# Fitting a nanobody to a DUF2218 protein

An arginine, the second of a back-to-back pair, marks this site on a DUF2218 domain-containing protein from Actinomycetes. The largely helical surface mixes positive charges with histidines and small hydrophobic patches.

Target sequence: MTTHKTTLRSHADVSTPRGERWRKQLASHLGRRCEVVHDDDTITLLLAGGACAMTYDDTALHLAATGPDEGALSQVRHVIAVHLERFAADEGLHVVWDRA

Starting nanobody: DVQLVESGGGSVQAGGSLRLSCAASGKSYILSAMGWFRQAPGKEREGVAAGVPRSGSTYYADSVKGRFTVSLDNAENTVYLQMNSLKPEDTALYYCAAALLVGRDVLLPEDYDYWGQGTQVTVSS

A model of the two together, with the target as the first chain:
């Protein structure tokens, strides 16, 4: 039986002037429960069998979720969105994921 | 999203038993843990017992070990708490909770994402 590896991808650009703050809070809070990888200007959380890479600029927090299948990708997206929306409730942020 | 519905609370005399149940319904996200928390008047919410669906592992607060048993029915997405040898200090509002991701301490309330409304357990002398 041949196993076929694929990487599914999805991204979200979350409009906020506080991308650094929200990335730091996500990494600090979720990093107690998952591996956190720092590489140059990117922080990546390894969770739920997949990953979410985070960068930011002056206007947005950029999220890039990956997973080996639709279930893992969906779980990564949900864990990240639930926590970000809770932390940034005062800003009313809503994470909208694009298709890969 | 995930909805949690508790049942089984009530009043008993010290030494008695109660069984709580909690069914999770809604979106089929993978739950990392399901468990029970309690809050007595004037106290902070504390972890009581929890289970990890993937491994079947269970965790207990020291104050309830040997008296309480948590069990999971993964097919029905249901967690149970069998409470034996109840004491007046077990009186509290008991909450079912579920988490999408937990760390090393499975009984930390701040790691749980979904909460039931709570069911009262009252143990009289």
């Amino acid at each position: 039986m041949t196993t076929h590896k694929t990487t599914l991808r999805s991204h979200a650009d979350v409009s906020t002037p506080r991308g650094e703050r929200w990335r730091k809070q996500l990494a600090s809070h979720l990093g107690r429960r998952c591996e956190v990888v720092h590489d140059d200007d990117t922080i990546t959380l390894l969770l739920a069998g997949g990953a979410c890479a985070m960068t930011y600029d002056d206007t947005a927090l950029h999220l890039a979720a990956t997973g080996p299948d639709e279930g893992a990708l969906s779980q990564v997206r949900h864990v990240i969105a639930v926590h970000l929306e809770r932390f940034a409730a005062d800003e009313g942020l809503h994470v909208v994921w694009d298709r890969a | 999203d995930v909805q949690l519905v508790e049942s089984g609370g009530g009043s008993v005399q010290a030494g008695g038993s109660l069984r709580l149940s909690c069914a999770a319904s809604g979106k089929s996200y993978i739950l990392s843990a399901m468990g029970w928390f309690r809050q007595a008047p004037g106290k902070e919410r504390e972890g009581v017992a929890a289970g990890v669906p993937r491994s079947g592992s269970t965790y207990y607060a020291d104050s309830v070990k040997g008296r309480f048993t948590v069990s999971l029915d993964n097919a029905e997405n249901t967690v149970y708490l069998q409470m034996n040898s109840l004491k007046p200090e077990d009186t509290a509002l008991y909450y079912c909770a579920a988490a999408l991701l937990v760390g090393r301490d499975v009984l930390l309330p701040e790691d749980y994402d979904y909460w039931g409304q709570g069911t009262q357990v009252t143990v009289s002398s």

All structures and outcomes here are computed, and none has been measured. Both chains are numbered sequentially, with no antibody numbering scheme. Every edit is to the nanobody, and each step is built on and compared with the best design so far.

## 1. G103T

Gly103 in CDR3 grazes the target's Arg32 and Arg33. What does threonine do here?

The variant ranks lower and has no reliable binding pose. The loop may need glycine's small size or backbone freedom.

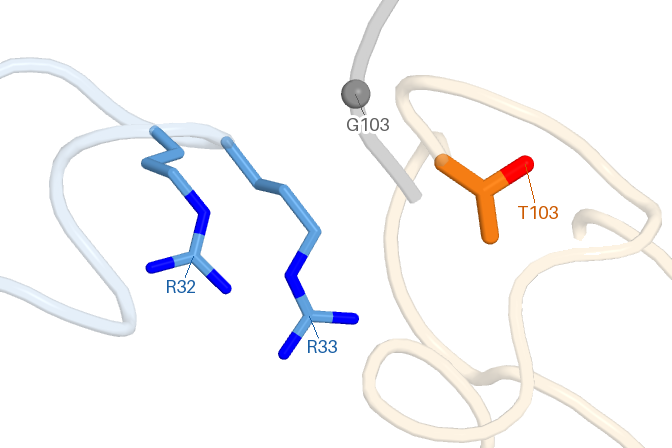
G103T beside the target's Arg32 and Arg33, with the old side chain gray, the new one orange and target residues blue. Here and below, any dashes link polar atoms that lie close in one sampled model; only those that persist from model to model count as bonds in the text.

## 2. S32K+V52I

Neither Ser32 in CDR1 nor Val52 in CDR2 touches the target consistently. How do lysine and isoleucine compare?

Predicted affinity is higher, and both edits are kept. Lys32 rests against the target's Gln75, while Ile52 makes no lasting contact. In CDR3, Leu101 reaches Ala48 but loses its backbone hydrogen bond to Arg33. Asp113 moves its salt bridge from Arg86 to Arg33, and Asp111 loses its own bridge to Arg33. Lysine's reach may help, but neither edit can be credited alone.

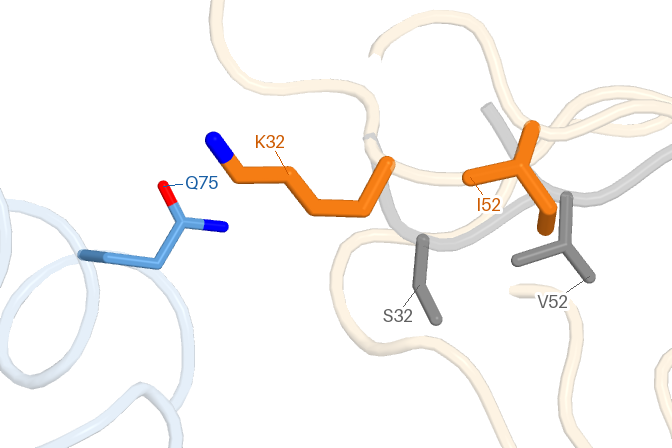
S32K+V52I, shown with the target's Gln75.

## 3. D111S

Asp111 in CDR3 forms a salt bridge with the target's Arg32, and meets Arg33 through packing and a backbone hydrogen bond. What follows from a change to serine?

The edit is expected to hurt. Ser111 retains only the backbone bond, so the lost charge pairing and packing probably explain the drop.

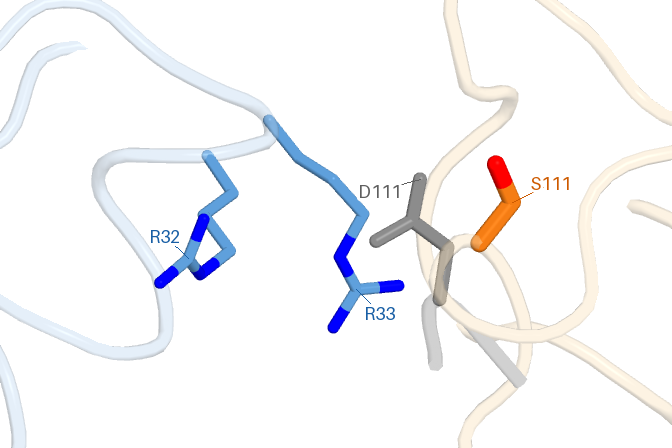
D111S next to the target's Arg32 and Arg33.

## 4. D113S

Asp113 in CDR3 has a salt bridge to the target's Arg33, a hydrogen bond to His83 and a backbone hydrogen bond to Arg86. How does serine fare here?

Predicted affinity is far lower, and the binder's placement becomes uncertain. Short, neutral serine presumably cannot link Arg33 and His83 as a carboxylate does.

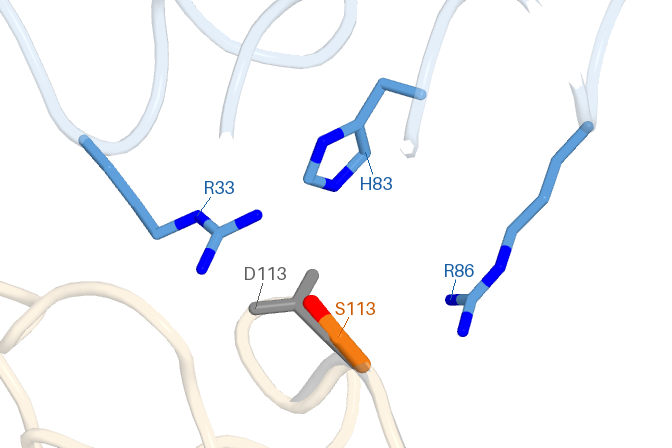
D113S laid onto the earlier design's pose, with the target's Arg33, His83 and Arg86.

## 5. G103D

Gly103 now just brushes the target's Arg33. What does aspartate do so near a positive charge?

The variant ranks far lower, with no dependable pose. As with threonine, the likely problem is crowding or backbone strain, which an opposite charge does not appear to offset.

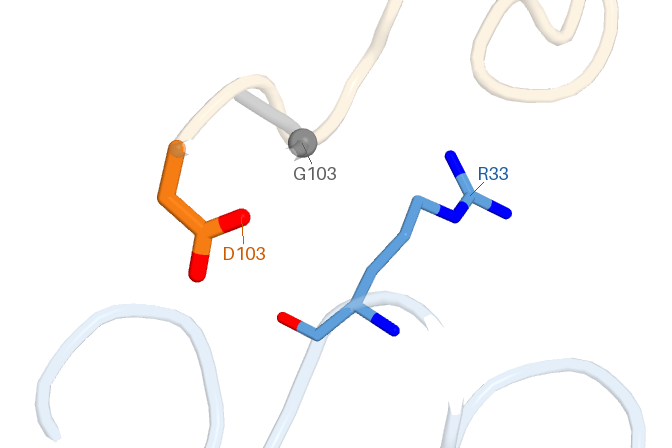
G103D near the target's Arg33.

## 6. L100M+D111W

Leu100 in CDR3 lies against the target's Val79 and Val82 and makes a backbone hydrogen bond to Gln75. Asp111 engages Arg32 and Arg33. What do methionine and tryptophan bring?

This is expected to be a much weaker binder, and no clear pose emerges. Tryptophan removes a charge and adds bulk, while methionine reshapes a hydrophobic contact. Either could be responsible.

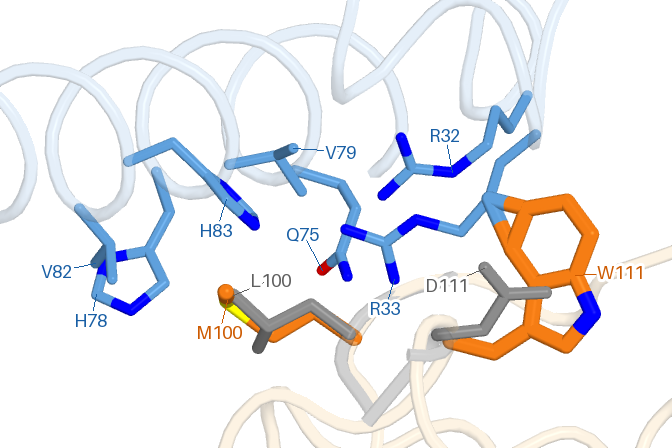
L100M+D111W among the target's Arg32, Arg33, Gln75, His78, Val79, Val82 and His83.

## 7. L100N

Leu100 covers the target's Val79 and Val82. How does asparagine, similar in size but polar, compare?

It is predicted to destabilize the complex severely, leaving the pose unresolved. An amide against two valines would likely give up bonds to water and get little in return.

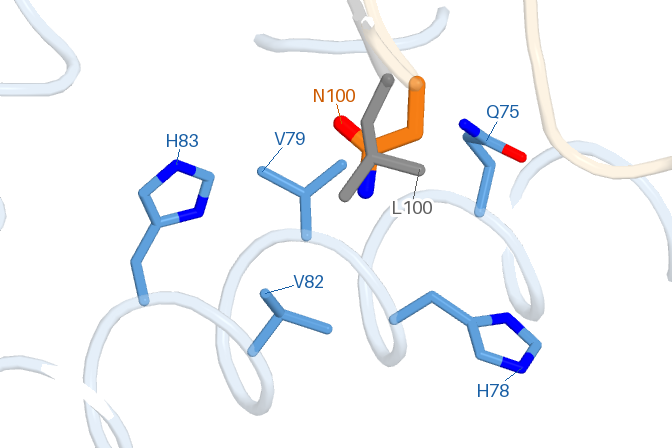
L100N overlaid on the earlier pose, near the target's Gln75, His78, Val79, Val82 and His83.

## 8. K32Q

The binder's Lys32 leans on the target's Gln75. What happens with neutral glutamine?

The ranking is essentially unchanged, and lysine stays. Gln32 only skims Gln75, while the binder's Tyr114 gains packing on Arg86. A positive charge seems unnecessary at this position.

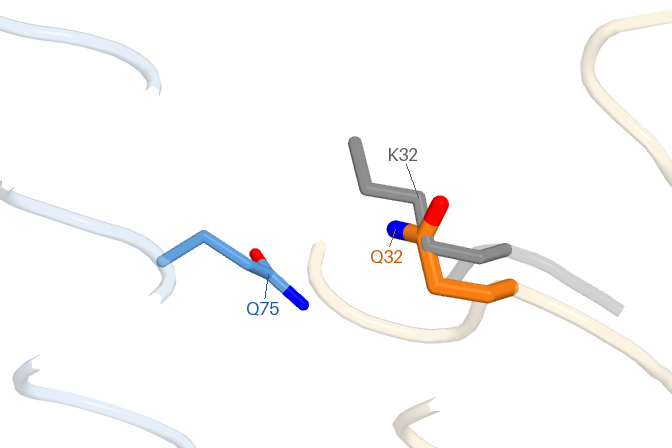
K32Q beside the target's Gln75.

## 9. D113H

Asp113 links the target's Arg33, His83 and Arg86. What is the effect of histidine, which can also form hydrogen bonds?

The design ranks far lower and cannot be placed with confidence. Histidine and serine differ in size but both lack a negative charge, which suggests that the charge matters.

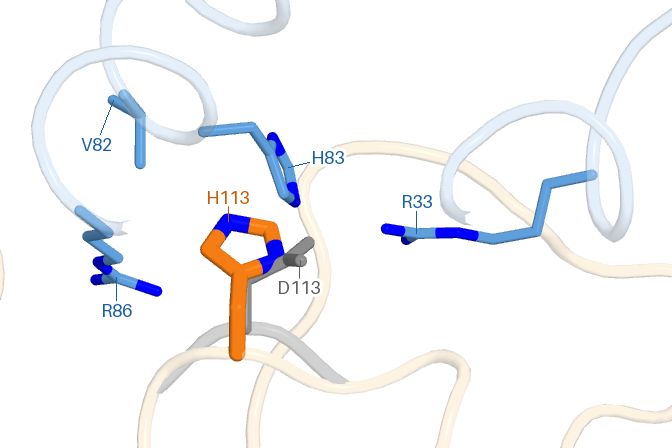
D113H superimposed on the earlier pose, with the target's Arg33, Val82, His83 and Arg86.

## 10. L101V

Leu101 in CDR3 nestles among the target's Arg33, Leu47, Ala48 and Val79. How does a smaller hydrophobic residue do?

Predicted affinity is much lower, with no trustworthy pose. Valine is shorter and branches next to the backbone, so it probably cannot reach far enough into this patch.

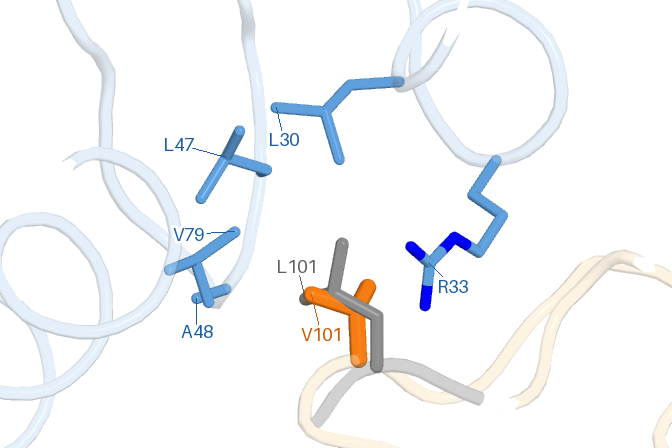
L101V facing the target's Leu30, Arg33, Leu47, Ala48 and Val79.

## 11. L101Y+G103Q

Leu101 occupies that same patch, and Gly103 lightly touches the target's Arg33. What if they become tyrosine and glutamine?

The pair is expected to hurt badly, and the binding geometry is left uncertain. Tyrosine may crowd the patch, but the earlier replacements of Gly103 suggest that glutamine alone could account for a loss.

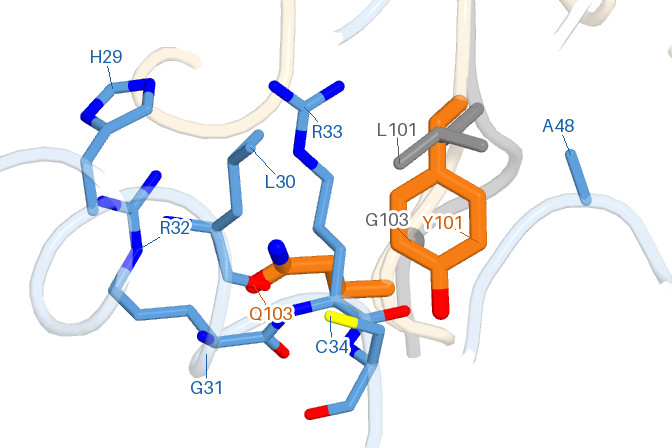
L101Y+G103Q laid onto the earlier pose, with the target's His29 through Cys34 and Ala48.

## 12. I30V+L100F

Ile30 in CDR1 touches the target's His78, Leu100 touches Val79 and Val82, and both make backbone hydrogen bonds to Gln75. What comes of shrinking one and enlarging the other?

The variant ranks far lower, without a settled pose. Valine may lose contact, or phenylalanine may fit poorly, and this step cannot separate the two.

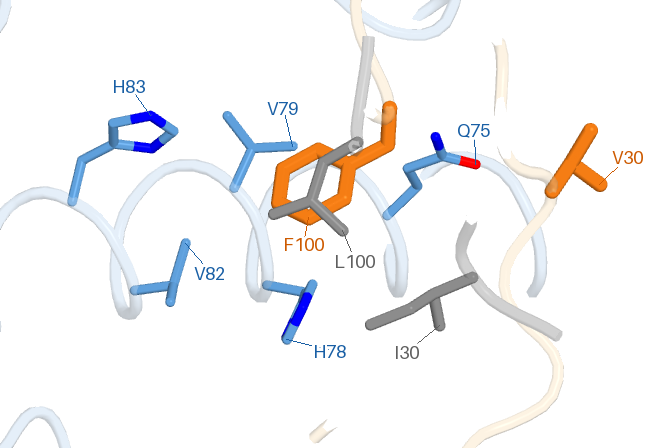
I30V+L100F with the target's Gln75, His78, Val79, Val82 and His83.

## 13. D111R

Asp111 pairs with the target's Arg32 and lies against Arg33. What does reversing its charge do?

A much weaker binder is expected, and no credible pose is found. A third arginine probably repels the target's two, which fits a larger loss than neutral serine causes.

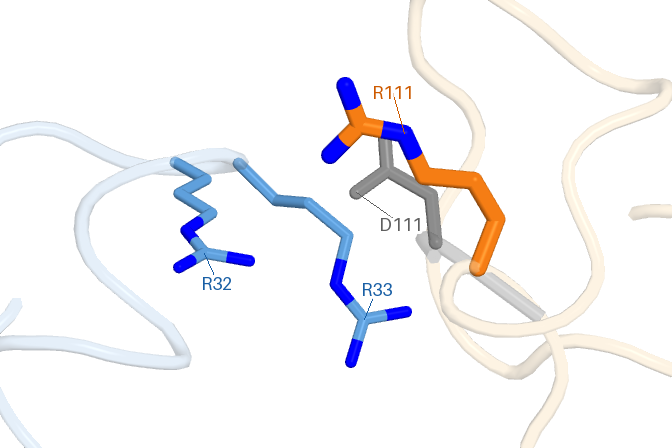
D111R by the target's Arg32 and Arg33.

## 14. I30Y

Ile30 contacts the target's His78 and makes a backbone hydrogen bond to Gln75. How does tyrosine fare in its place?

Predicted affinity is far higher, and this becomes the best design so far. Tyr30 keeps the backbone bond, spreads across Ser74, Gln75 and His78, and adds a hydrogen bond to Ser74. The binder's Lys27 and Leu100 also gain contact with His78. A broad ring with a polar tip seems well suited to this polar stretch of helix.

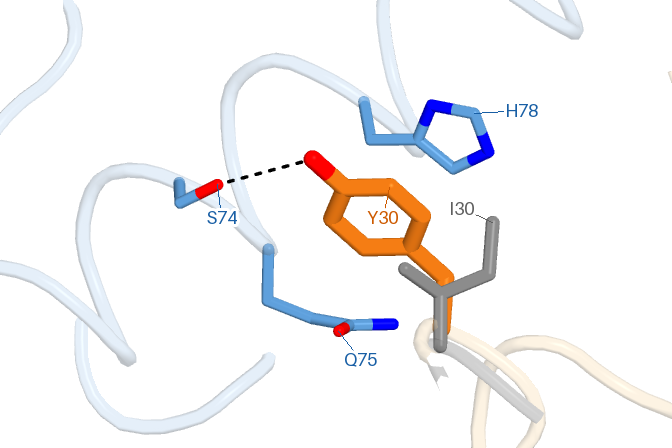
I30Y alongside the target's Ser74, Gln75 and His78.

## 15. L101F+E110S

Leu101 contacts the target's Arg33, Leu47, Ala48 and Val79, while Glu110 in CDR3 makes a backbone hydrogen bond to Arg32. How do phenylalanine and serine compare?

The design ranks lower. Phe101 keeps leucine's partners and adds Leu30, while Ser110 merely grazes Arg33. The binder's Arg104 gains packing on Arg33 and a hydrogen bond to the Cys34 backbone, but Tyr30 loses Ser74 and Lys27 loses His78. The ring may shift the binder at CDR1's expense, though losing glutamate's charge could also be the cause.

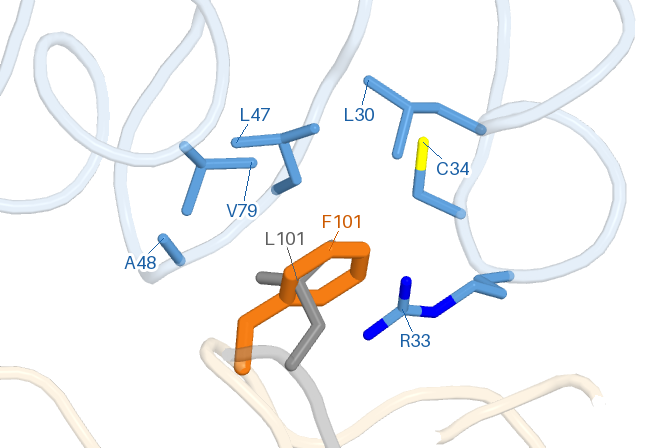
L101F among the target's Leu30, Arg33, Cys34, Leu47, Ala48 and Val79.

## 16. V106Q

Val106 in CDR3 has no regular contact with the target. What does glutamine change?

The edit is predicted to stabilize the complex and is carried forward. Gln106 also stays clear of the target, while Glu110 trades its backbone bond to Arg32 for packing against it. These contacts do not explain the gain, which may come indirectly through the loop's shape.

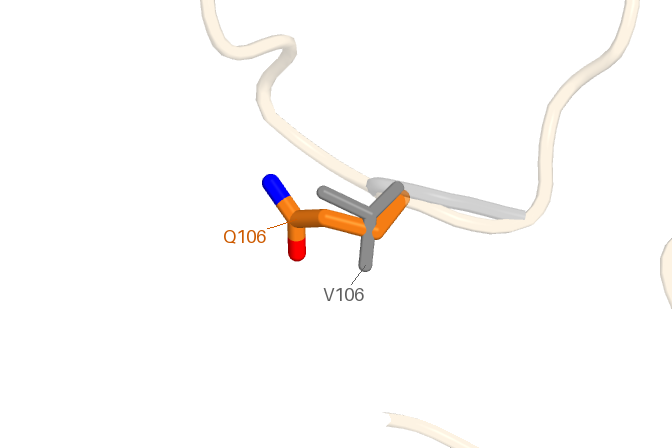
V106Q, with no target residue close enough to be drawn.

## 17. L100V+D111Y

Leu100 now covers the target's His78, Val79 and Val82, and Asp111 still engages Arg32 and Arg33. What do valine and tyrosine do?

Predicted affinity is much lower. Val100 keeps the backbone bond to Gln75 but packs only against Val79. Tyr111 holds on to Arg33 but has no salt bridge to Arg32. The binder's Lys27 also loses His78, and Tyr114 loses Arg86. Both reduced packing and lost charge could contribute.

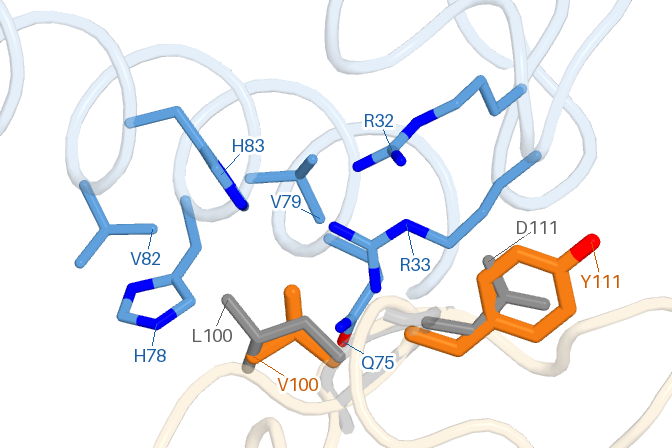
L100V+D111Y with the target's Arg32, Arg33, Gln75, His78, Val79, Val82 and His83.

## 18. L100W+G103Y

Leu100 sits on the target's His78, Val79 and Val82, and Gly103 skirts Arg33. What is the effect of two large rings?

They are predicted to destabilize the complex greatly, and no convincing pose remains. Crowding is plausible at either position.

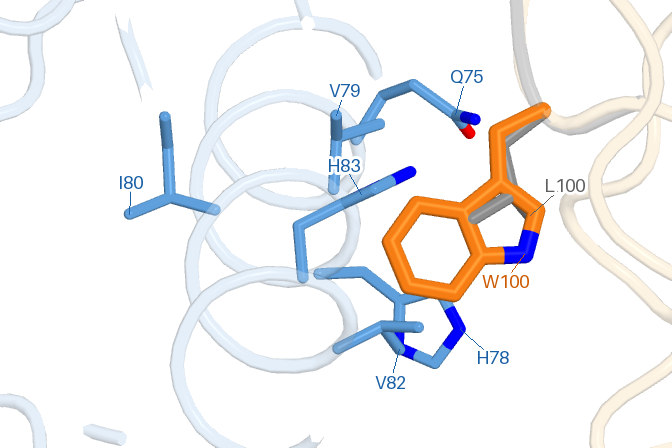
L100W overlaid on the earlier pose, near the target's Gln75, His78, Val79, Ile80, Val82 and His83.

## 19. Y114K

Tyr114 in CDR3 rests against the target's Arg86. How does lysine compare?

The variant ranks far lower. Lys114 puts a positive charge close to Arg86, and the binder's Lys27 loses its contact with His78. Repulsion probably replaces a favorable contact between ring and arginine.

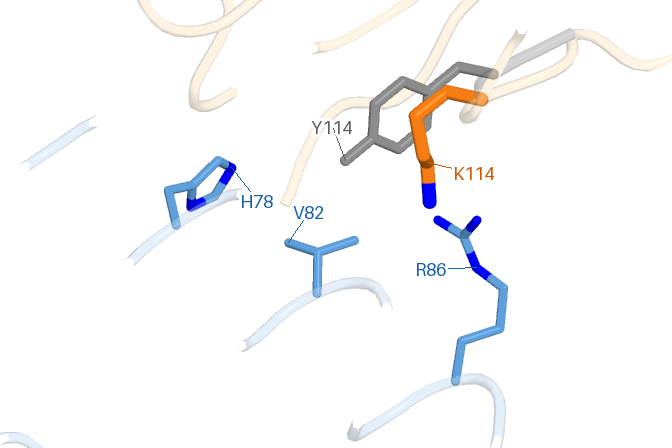
Y114K near the target's His78, Val82 and Arg86.

## The final design

The best design overall comes from step 16 and carries I30Y+S32K+V52I+V106Q. It ranks far higher than the start, and its interface is predicted with confidence.

Final nanobody: DVQLVESGGGSVQAGGSLRLSCAASGKSYYLKAMGWFRQAPGKEREGVAAGIPRSGSTYYADSVKGRFTVSLDNAENTVYLQMNSLKPEDTALYYCAAALLVGRDQLLPEDYDYWGQGTQVTVSS

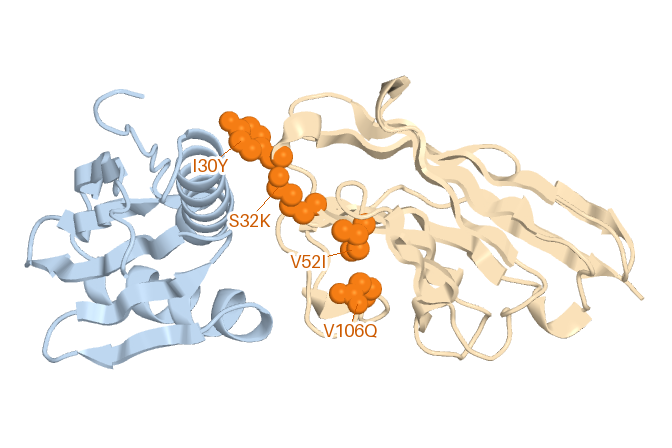
The whole final complex, with the target pale blue, the binder pale orange and side chains that differ from the start as orange spheres.

## What this target wants

The predictions favor a binder with leucines at 100 and 101, covering the target's Val79, Val82, Leu47 and Ala48, and aspartates at 111 and 113, pairing with Arg32 and Arg33. They also favor tyrosine at 30, spanning Ser74, Gln75 and His78, and tyrosine over lysine at 114, against Arg86. Binder position 32 accepts lysine or glutamine, and glutamine is preferred to valine at 106 despite making no contact.

They argue against positive charges facing the target's arginines, removing either aspartate, making position 100 polar, shortening Leu101 or replacing Gly103. Larger residues at 100 and 101 also rank lower, though they appear only alongside other edits.